Designing a minibinder against a DUF3887 domain-containing protein

How does a small protein hold on to a surface made partly of helices and partly of strands? It has to fit against nonpolar side chains, and any polar group it takes out of water needs a new partner. That is the problem posed by our target, a DUF3887 domain-containing protein from Xanthomonadaceae.

Here is the target sequence: MRRSTMSTSLARWMTALLLAFATCVATAQQTPQAGAAAAIDQLEAGEFDALHGRFNADMAAQVDAGQLRQVWDGLVAQAGALQSRGEPVQQQHQGYDVVVTPLQFERASLNAIVSFDDEGRIAGLLLQPASQP

Here is the starting binder, 78 residues long: SEELKEISKLSLKLYQLAQNGKKDSPEAKELIEELEEALEKVGYDEDDFNYPYYETAYQIYDYMKNGNEEFYFLILFP

Backbone model:
Amino acid sequence: MRRSTMSTSLARWMTALLLAFATCVATAQQTPQAGAAAAIDQLEAGEFDALHGRFNADMAAQVDAGQLRQVWDGLVAQAGALQSRGEPVQQQHQGYDVVVTPLQFERASLNAIVSFDDEGRIAGLLLQPASQP
Amino acid sequence: SEELKEISKLSLKLYQLAQNGKKDSPEAKELIEELEEALEKVGYDEDDFNYPYYETAYQIYDYMKNGNEEFYFLILFP
């Protein structure tokens, strides 16, 4: 019986289709909170070229991946490694989706503020000290 | 806006100078003056979308000019 050969080929095609579909859905639809979490992951993992590729044109023109690396490495040298993340808060502001994520570093508490334009690109990225005395 | 882009660029340059131990360099002093002038041109409102970026730029300016506090942050811009 040659149905097992055809079934194997069909299963590979269906598996490839499902993986492609899942990948497209994951990358195409990402909520602002998921997109912000991914940006913080990319900073932590040193994936600065990939993170830079998510910037809108204005940000990409202002900051390159090398500057992003230098600034992040300097932050970690002063504040230590990222230890934990708090619950993100999402808000809408003037047509932007803005996600604020509390970040606990070894020696500092910061908020990551990641903004997305209407095309889903990163339009702003800011880490600043959390509320201080 | 073009004002925010200039302020962001100046702030990032100053922050990188501080990270490299050049806080008191002649380059830093010149950029501090440029950032001060740029900040004076901006009226801002706490309800403005860009307020956190102006606030952060002012904190960098104050640190660089007055040496008041050590702080840790990353500025990247709209």

Every structure and binding effect here is a computational prediction, not a measurement.

At the start, the binder's first helix lies against the target's V71, a loop reaches the target's H93, and a short strand pairs with the backbone of the target's L125 and L127. Each step changes the binder and is compared with the running best.

We begin with Q19→V, P52→I and F77→M. Helical Q19 hydrogen-bonds to the backbone of the target's V71 and touches its G74, while P52 and F77 only graze the surface. Predicted affinity stays about level, so we keep the starting design. I52 meets the target's I113 and L126, but V19 loses the hydrogen bond, and the effects may cancel.

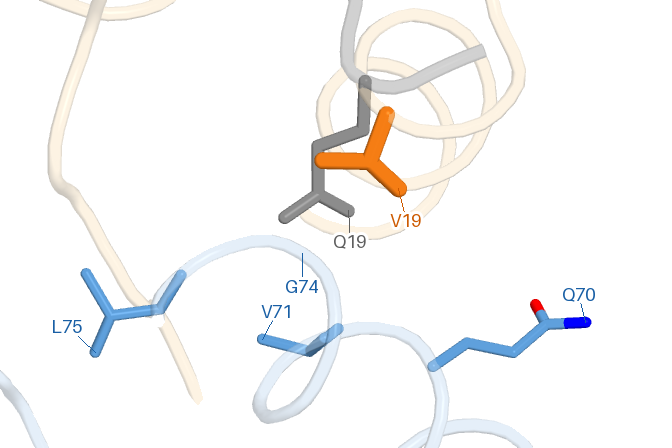
Q19→V, with the old side chain gray, the new one orange, and target residues Q70, V71, G74 and L75 blue. In every panel, a dashed line is a polar contact in that particular model; the description keeps to bonds found in a majority of the models.

Step two combines L12→A, F49→M and Y72→S. L12 skims the target's V63, Q67 and V71, F49 rests against its H93, Q94, Y96, V98 and S115, and Y72 touches its Q78. By the model, this variant is far less likely to bind, and we drop it. No reliable placement emerges, so contacts cannot explain the result, though removing two aromatic rings is a plausible cause.

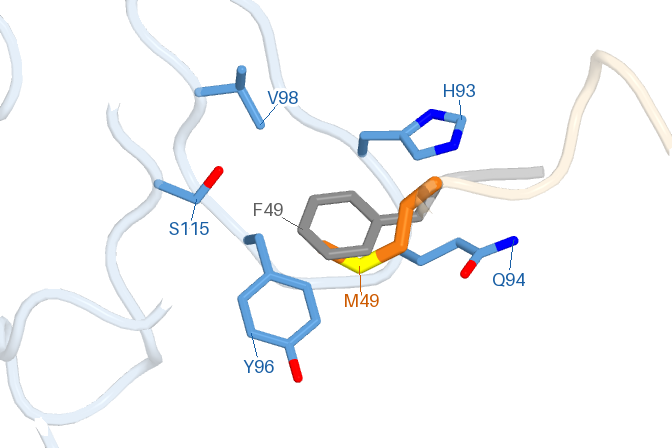
F49→M, laid onto the earlier design's pose, with target residues H93, Y96, V98 and S115.

Next comes Y72→L alone, replacing the loop tyrosine beside the target's Q78. The predicted effect is negligible, and tyrosine stays. Leucine still touches that glutamine and adds a hydrogen bond through its own backbone, so the ring seems dispensable in this setting.

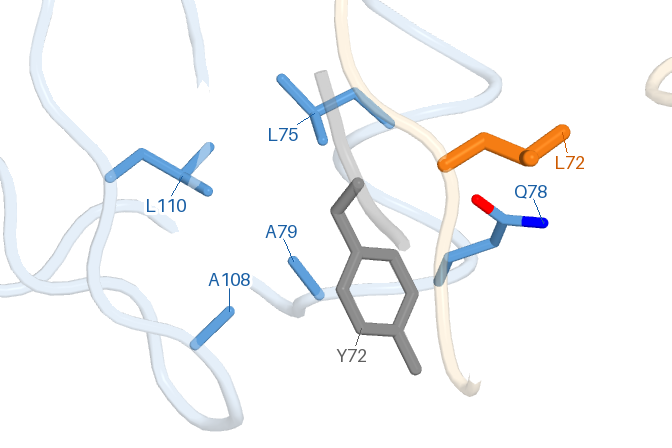
Y72→L with target residues Q78, A79, A108 and L110.

Step four pairs P52→W with L76→I. P52, in the third helix, has little contact, whereas strand residue L76 lies against the target's V63, L68 and L125 and pairs with that last residue's backbone. Predicted affinity hardly moves, and neither change is kept. The beta-branched isoleucine largely disengages, while tryptophan reaches the target's V98 and I113, perhaps compensating.

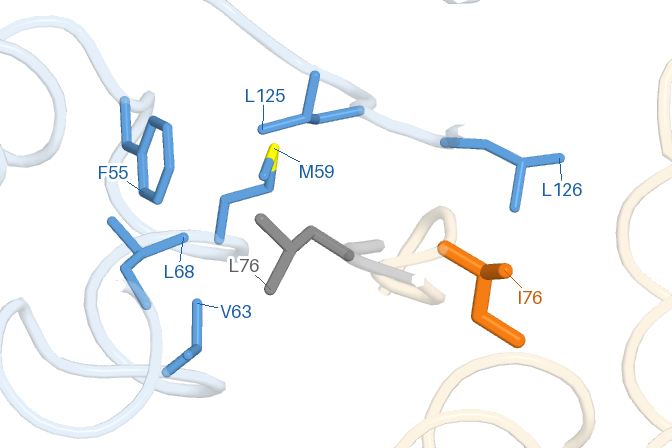
L76→I with target residues V63, L68, L125 and L126.

Staying on the strand, we try I75→L and F77→I. I75 leans on the target's L126, and F77 brushes the region around its M59. The pair is expected neither to help nor to hurt, so the running best stands. L75 now meets the target's L125 and I77 its M59, apparently an even trade of nonpolar contacts.

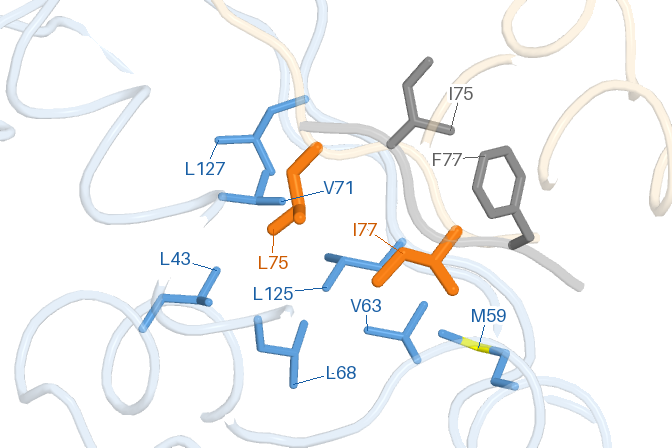
F77→I and I75→L with target residues M59, V63, L68 and L125.

Step six is F49→Y, adding a hydroxyl to the ring that sits among the target's H93, Q94, Y96, V98 and S115. Predicted affinity increases greatly, and this becomes the running best. Tyrosine keeps those neighbours, hydrogen-bonds to the target's S115, and adds a bond from its backbone to the target's Q94. Because the change comes alone, we can credit it. The likely reason is that the hydroxyl finds a polar partner without sacrificing the ring's fit.

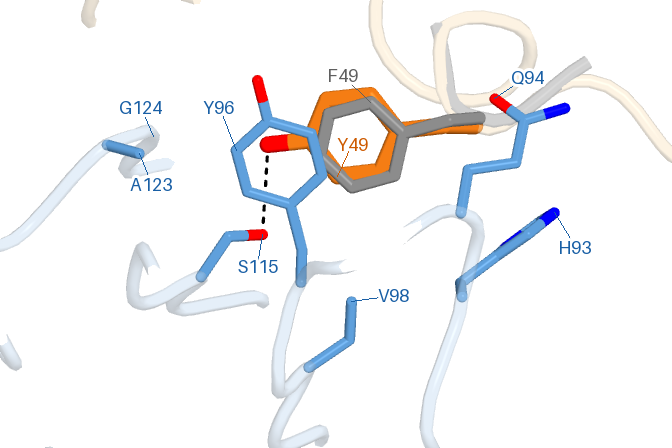
F49→Y with target residues H93, Q94, Y96, V98 and S115.

Now take P78→A, at the binder's C-terminus, where proline only just reaches the target's A123. The model finds binding about equally likely, so proline remains. Alanine's backbone bonds to the target's Q62, but contacts elsewhere come and go, with no evident net benefit.

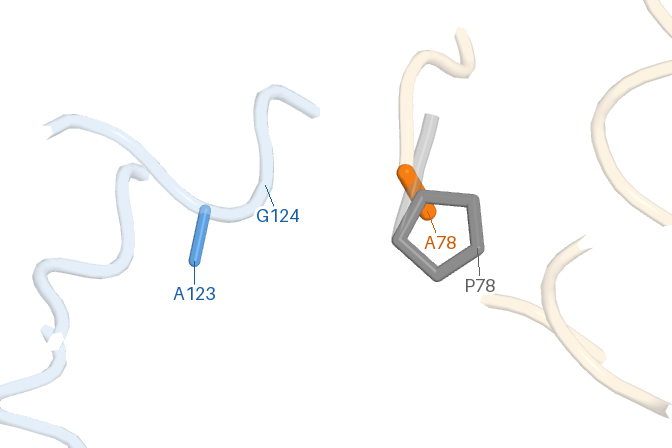
P78→A with target residues A123 and G124.

Step eight brings Q16→L and L74→A. Q16 hydrogen-bonds to the target's Q70 and touches its V71, while L74 contacts its V71, W72, L125 and L127. The predicted effect is positive, and both changes carry forward. L16 rests on the target's Q70, A74 keeps the backbone bond to its L127, and the binder's F77 gains one to its L125. A smaller side chain may let the strand settle, though we cannot separate the two changes.

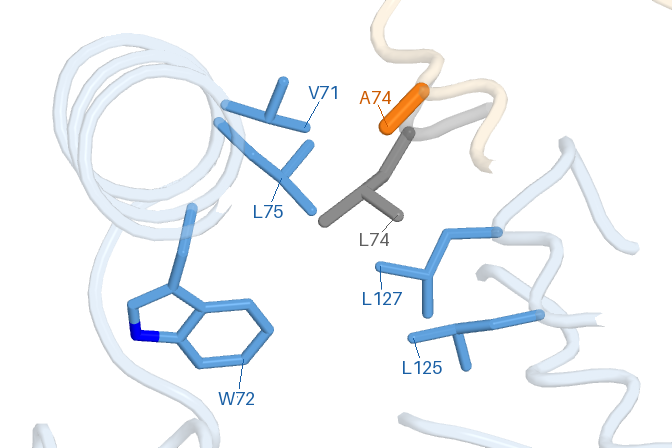
L74→A with target residues V71, W72, L125 and L127.

Then we try P52→L and A74→T. Proline lies loosely near the target's I113, and alanine sits against its L127. Predicted affinity decreases sharply, and both are discarded. L52 reaches the target's I113 and T74 its V71, yet the binder's Y49 loses its hold on the target's Q94. Threonine's branched, polar side chain may suit this nonpolar spot poorly, but either change could be shifting the binder.

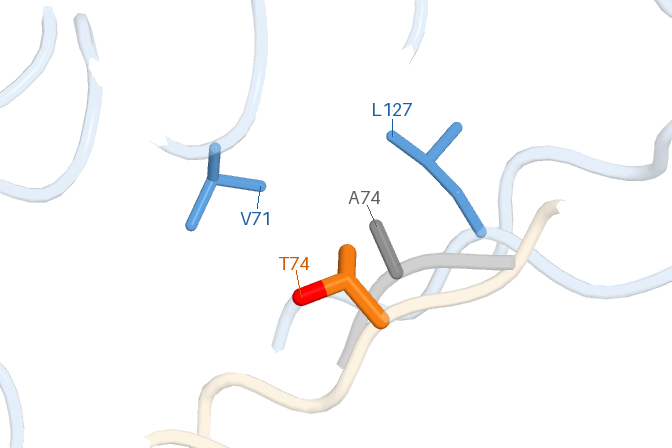
A74→T with target residues V71 and L127.

Step ten combines Q19→K, F71→Y and F77→H. Q19 touches the target's G74, F71 grazes its Q78, and F77 now covers its M59, Q62 and V63. Together these changes are expected to hurt, and we leave them behind. K19 bonds to the target's Q78 and Y71 stays peripheral, but H77 loses both close packing and the backbone bond to the target's L125. A loosened strand may be the cost.

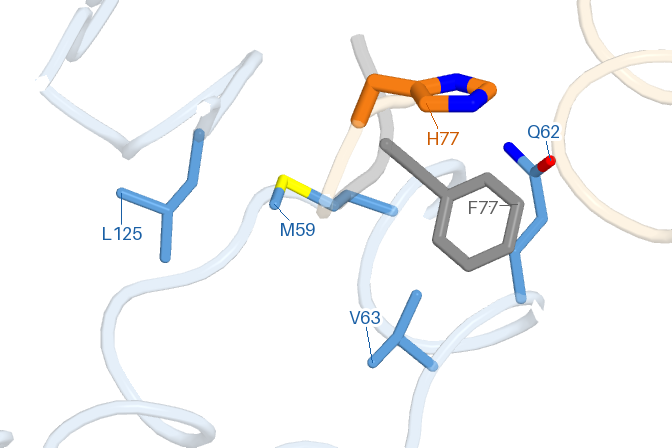
F77→H with target residues M59, Q62, V63 and L125.

What about L12→Q with Y53→L? These helical residues lie against the target's V63 and L126, respectively. The predicted effect is strongly negative, so neither is adopted. Both replacements make only faint contact, and the binder's Y49 loses its hydrogen bonds to the target's Q94 and S115. The original side chains may brace the binder, with polar glutamine and shorter leucine unable to do the same.

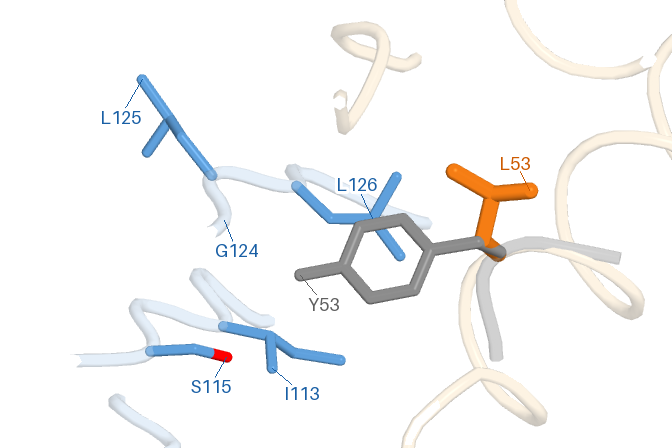
Y53→L with target residues I113, S115, G124 and L126.

Step twelve joins I75→L to P78→R. I75 rests on the target's L126, and P78 skims its M59, A123 and G124. Binding becomes much less likely, by the model, and the running best is unchanged. Arginine bonds to the target's Y96, while leucine now faces its L68, V71 and L125, and the binder's A74 loses its backbone pairing. Since I75→L was tolerated in step five, arginine or the altered context may be displacing the strand.

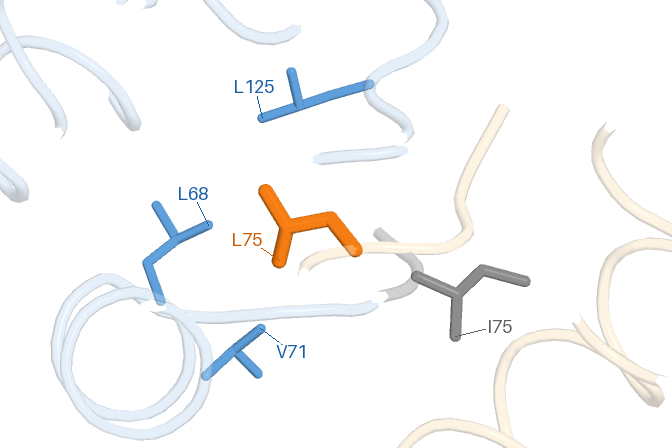
I75→L, with the old binder laid onto the new pose, beside target residues L68, V71 and L125.

Next are K5→R, Y49→R and F73→Y. K5 forms a salt bridge with the target's D58, Y49 bonds to its Q94 and S115, and F73 touches its P129. This set is expected to hurt badly and is set aside. R5 preserves the salt bridge and Y73 moves toward the target's A79 and L110, but R49 lacks tyrosine's hydrogen bonds and its contact with the target's V98. Given step six, that loss is the leading suspect.

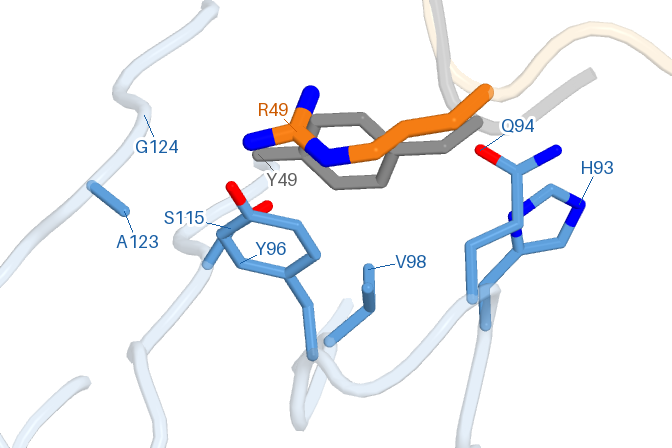
Y49→R with target residues H93, Q94, Y96, V98 and S115.

Step fourteen makes Y15→F and F77→G. Y15 lies on the target's V71, and F77 against its M59, Q62 and V63. Predicted affinity increases, giving a new running best. F15 keeps its valine contact, glycine keeps the backbone bond to the target's L125, and the binder's D48 gains a bond to the target's Q94. Comparing glycine with histidine suggests that pairing matters more than bulk at position 77, although F15 may share the credit.

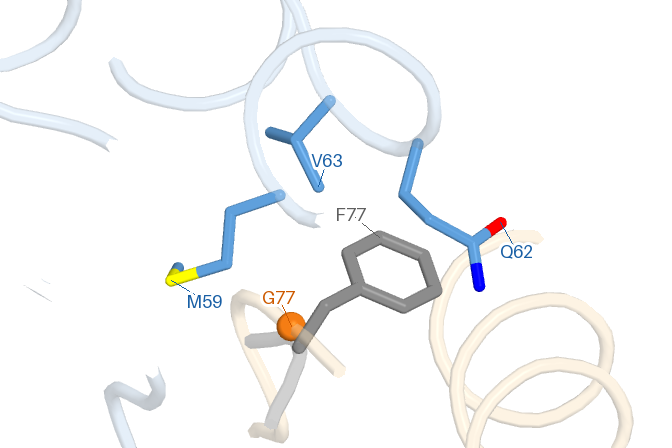
F77→G with target residues M59, Q62 and V63.

We turn to K9→S, E55→M and L76→F. K9 and E55 scarcely reach the target's Q62 and Q128, while L76 sits among its L68, V71 and L125. The result is more likely to bind, by the model, and all three changes stay. S9 and M55 make little or no contact, but F76 keeps leucine's partners and extends to the target's L43 and W72. Fuller occupation of this hydrophobic pocket is the likeliest explanation, though it is not isolated.

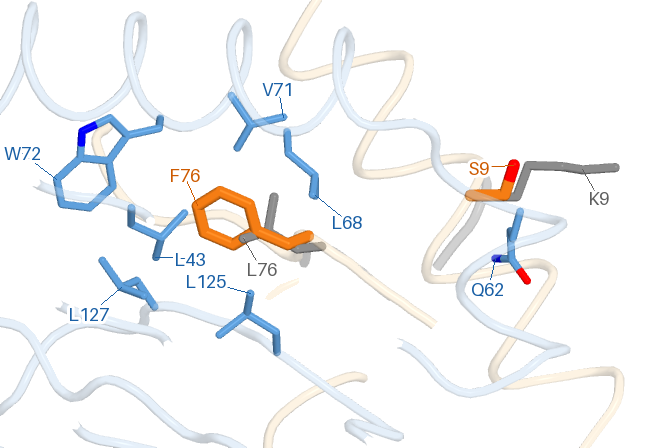
L76→F and K9→S with target residues L43, Q62, L68, V71, W72 and L125.

Step sixteen combines P52→W and Y72→L. By now, P52 touches the target's I113, and Y72 lies across its A79, A108 and L110. Predicted affinity decreases steeply, and we keep neither. Tryptophan adds the target's V100, but leucine leaves its A108 and L110, and the binder's first helix loses contacts. Both changes appeared in neutral steps earlier, so their cost probably depends on the combination or on the remodelled interface.

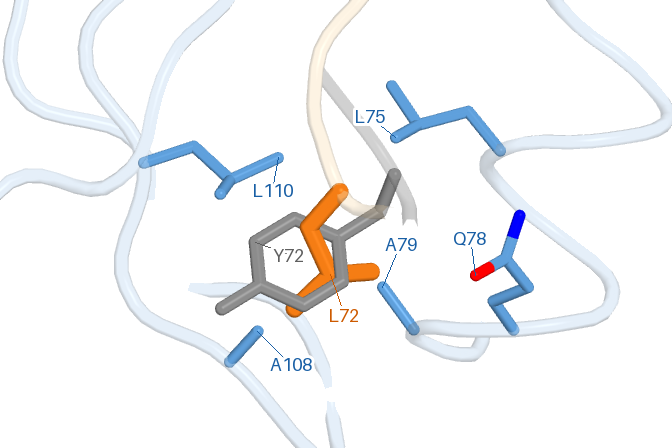
Y72→L, with the old binder laid onto the new pose, beside target residues Q78, A79, A108 and L110.

The overall best is the design from step fifteen, carrying K9→S, Y15→F, Q16→L, F49→Y, E55→M, L74→A, L76→F and F77→G. By the model, it is far more likely to bind than the starting design.

Here is its sequence: SEELKEISSLSLKLFLLAQNGKKDSPEAKELIEELEEALEKVGYDEDDYNYPYYMTAYQIYDYMKNGNEEFYFAIFGP

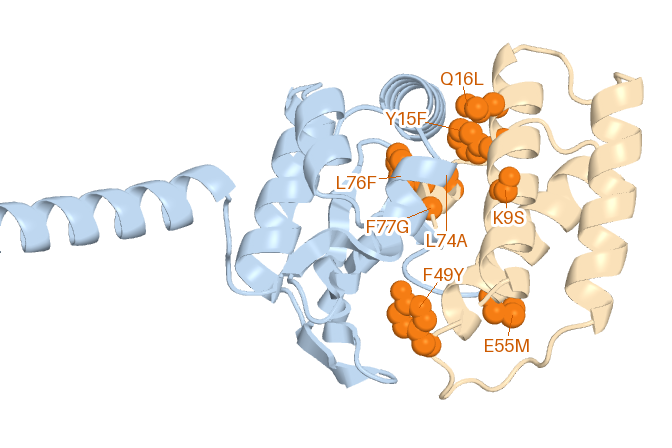
The final complex, with the target pale blue, the binder pale orange, and side chains that differ from the start as orange spheres.

So what does this target want? The predictions most clearly favor tyrosine at binder position 49, offering a ring for packing and a hydroxyl for the target's S115. With less certainty, because the changes came in groups, they favor a strand paired with the target's L125 and L127, where small residues at binder positions 74 and 77 flank I75 and a pocket-filling F76. Around it, they favor nonpolar binder residues at 12, 15 and 16 over the target's V71, and retaining the binder's Y53 and Y72. They disfavor combinations that remove the ring at 49, strip away that supporting packing or unpair the strand, even when a new contact appears elsewhere.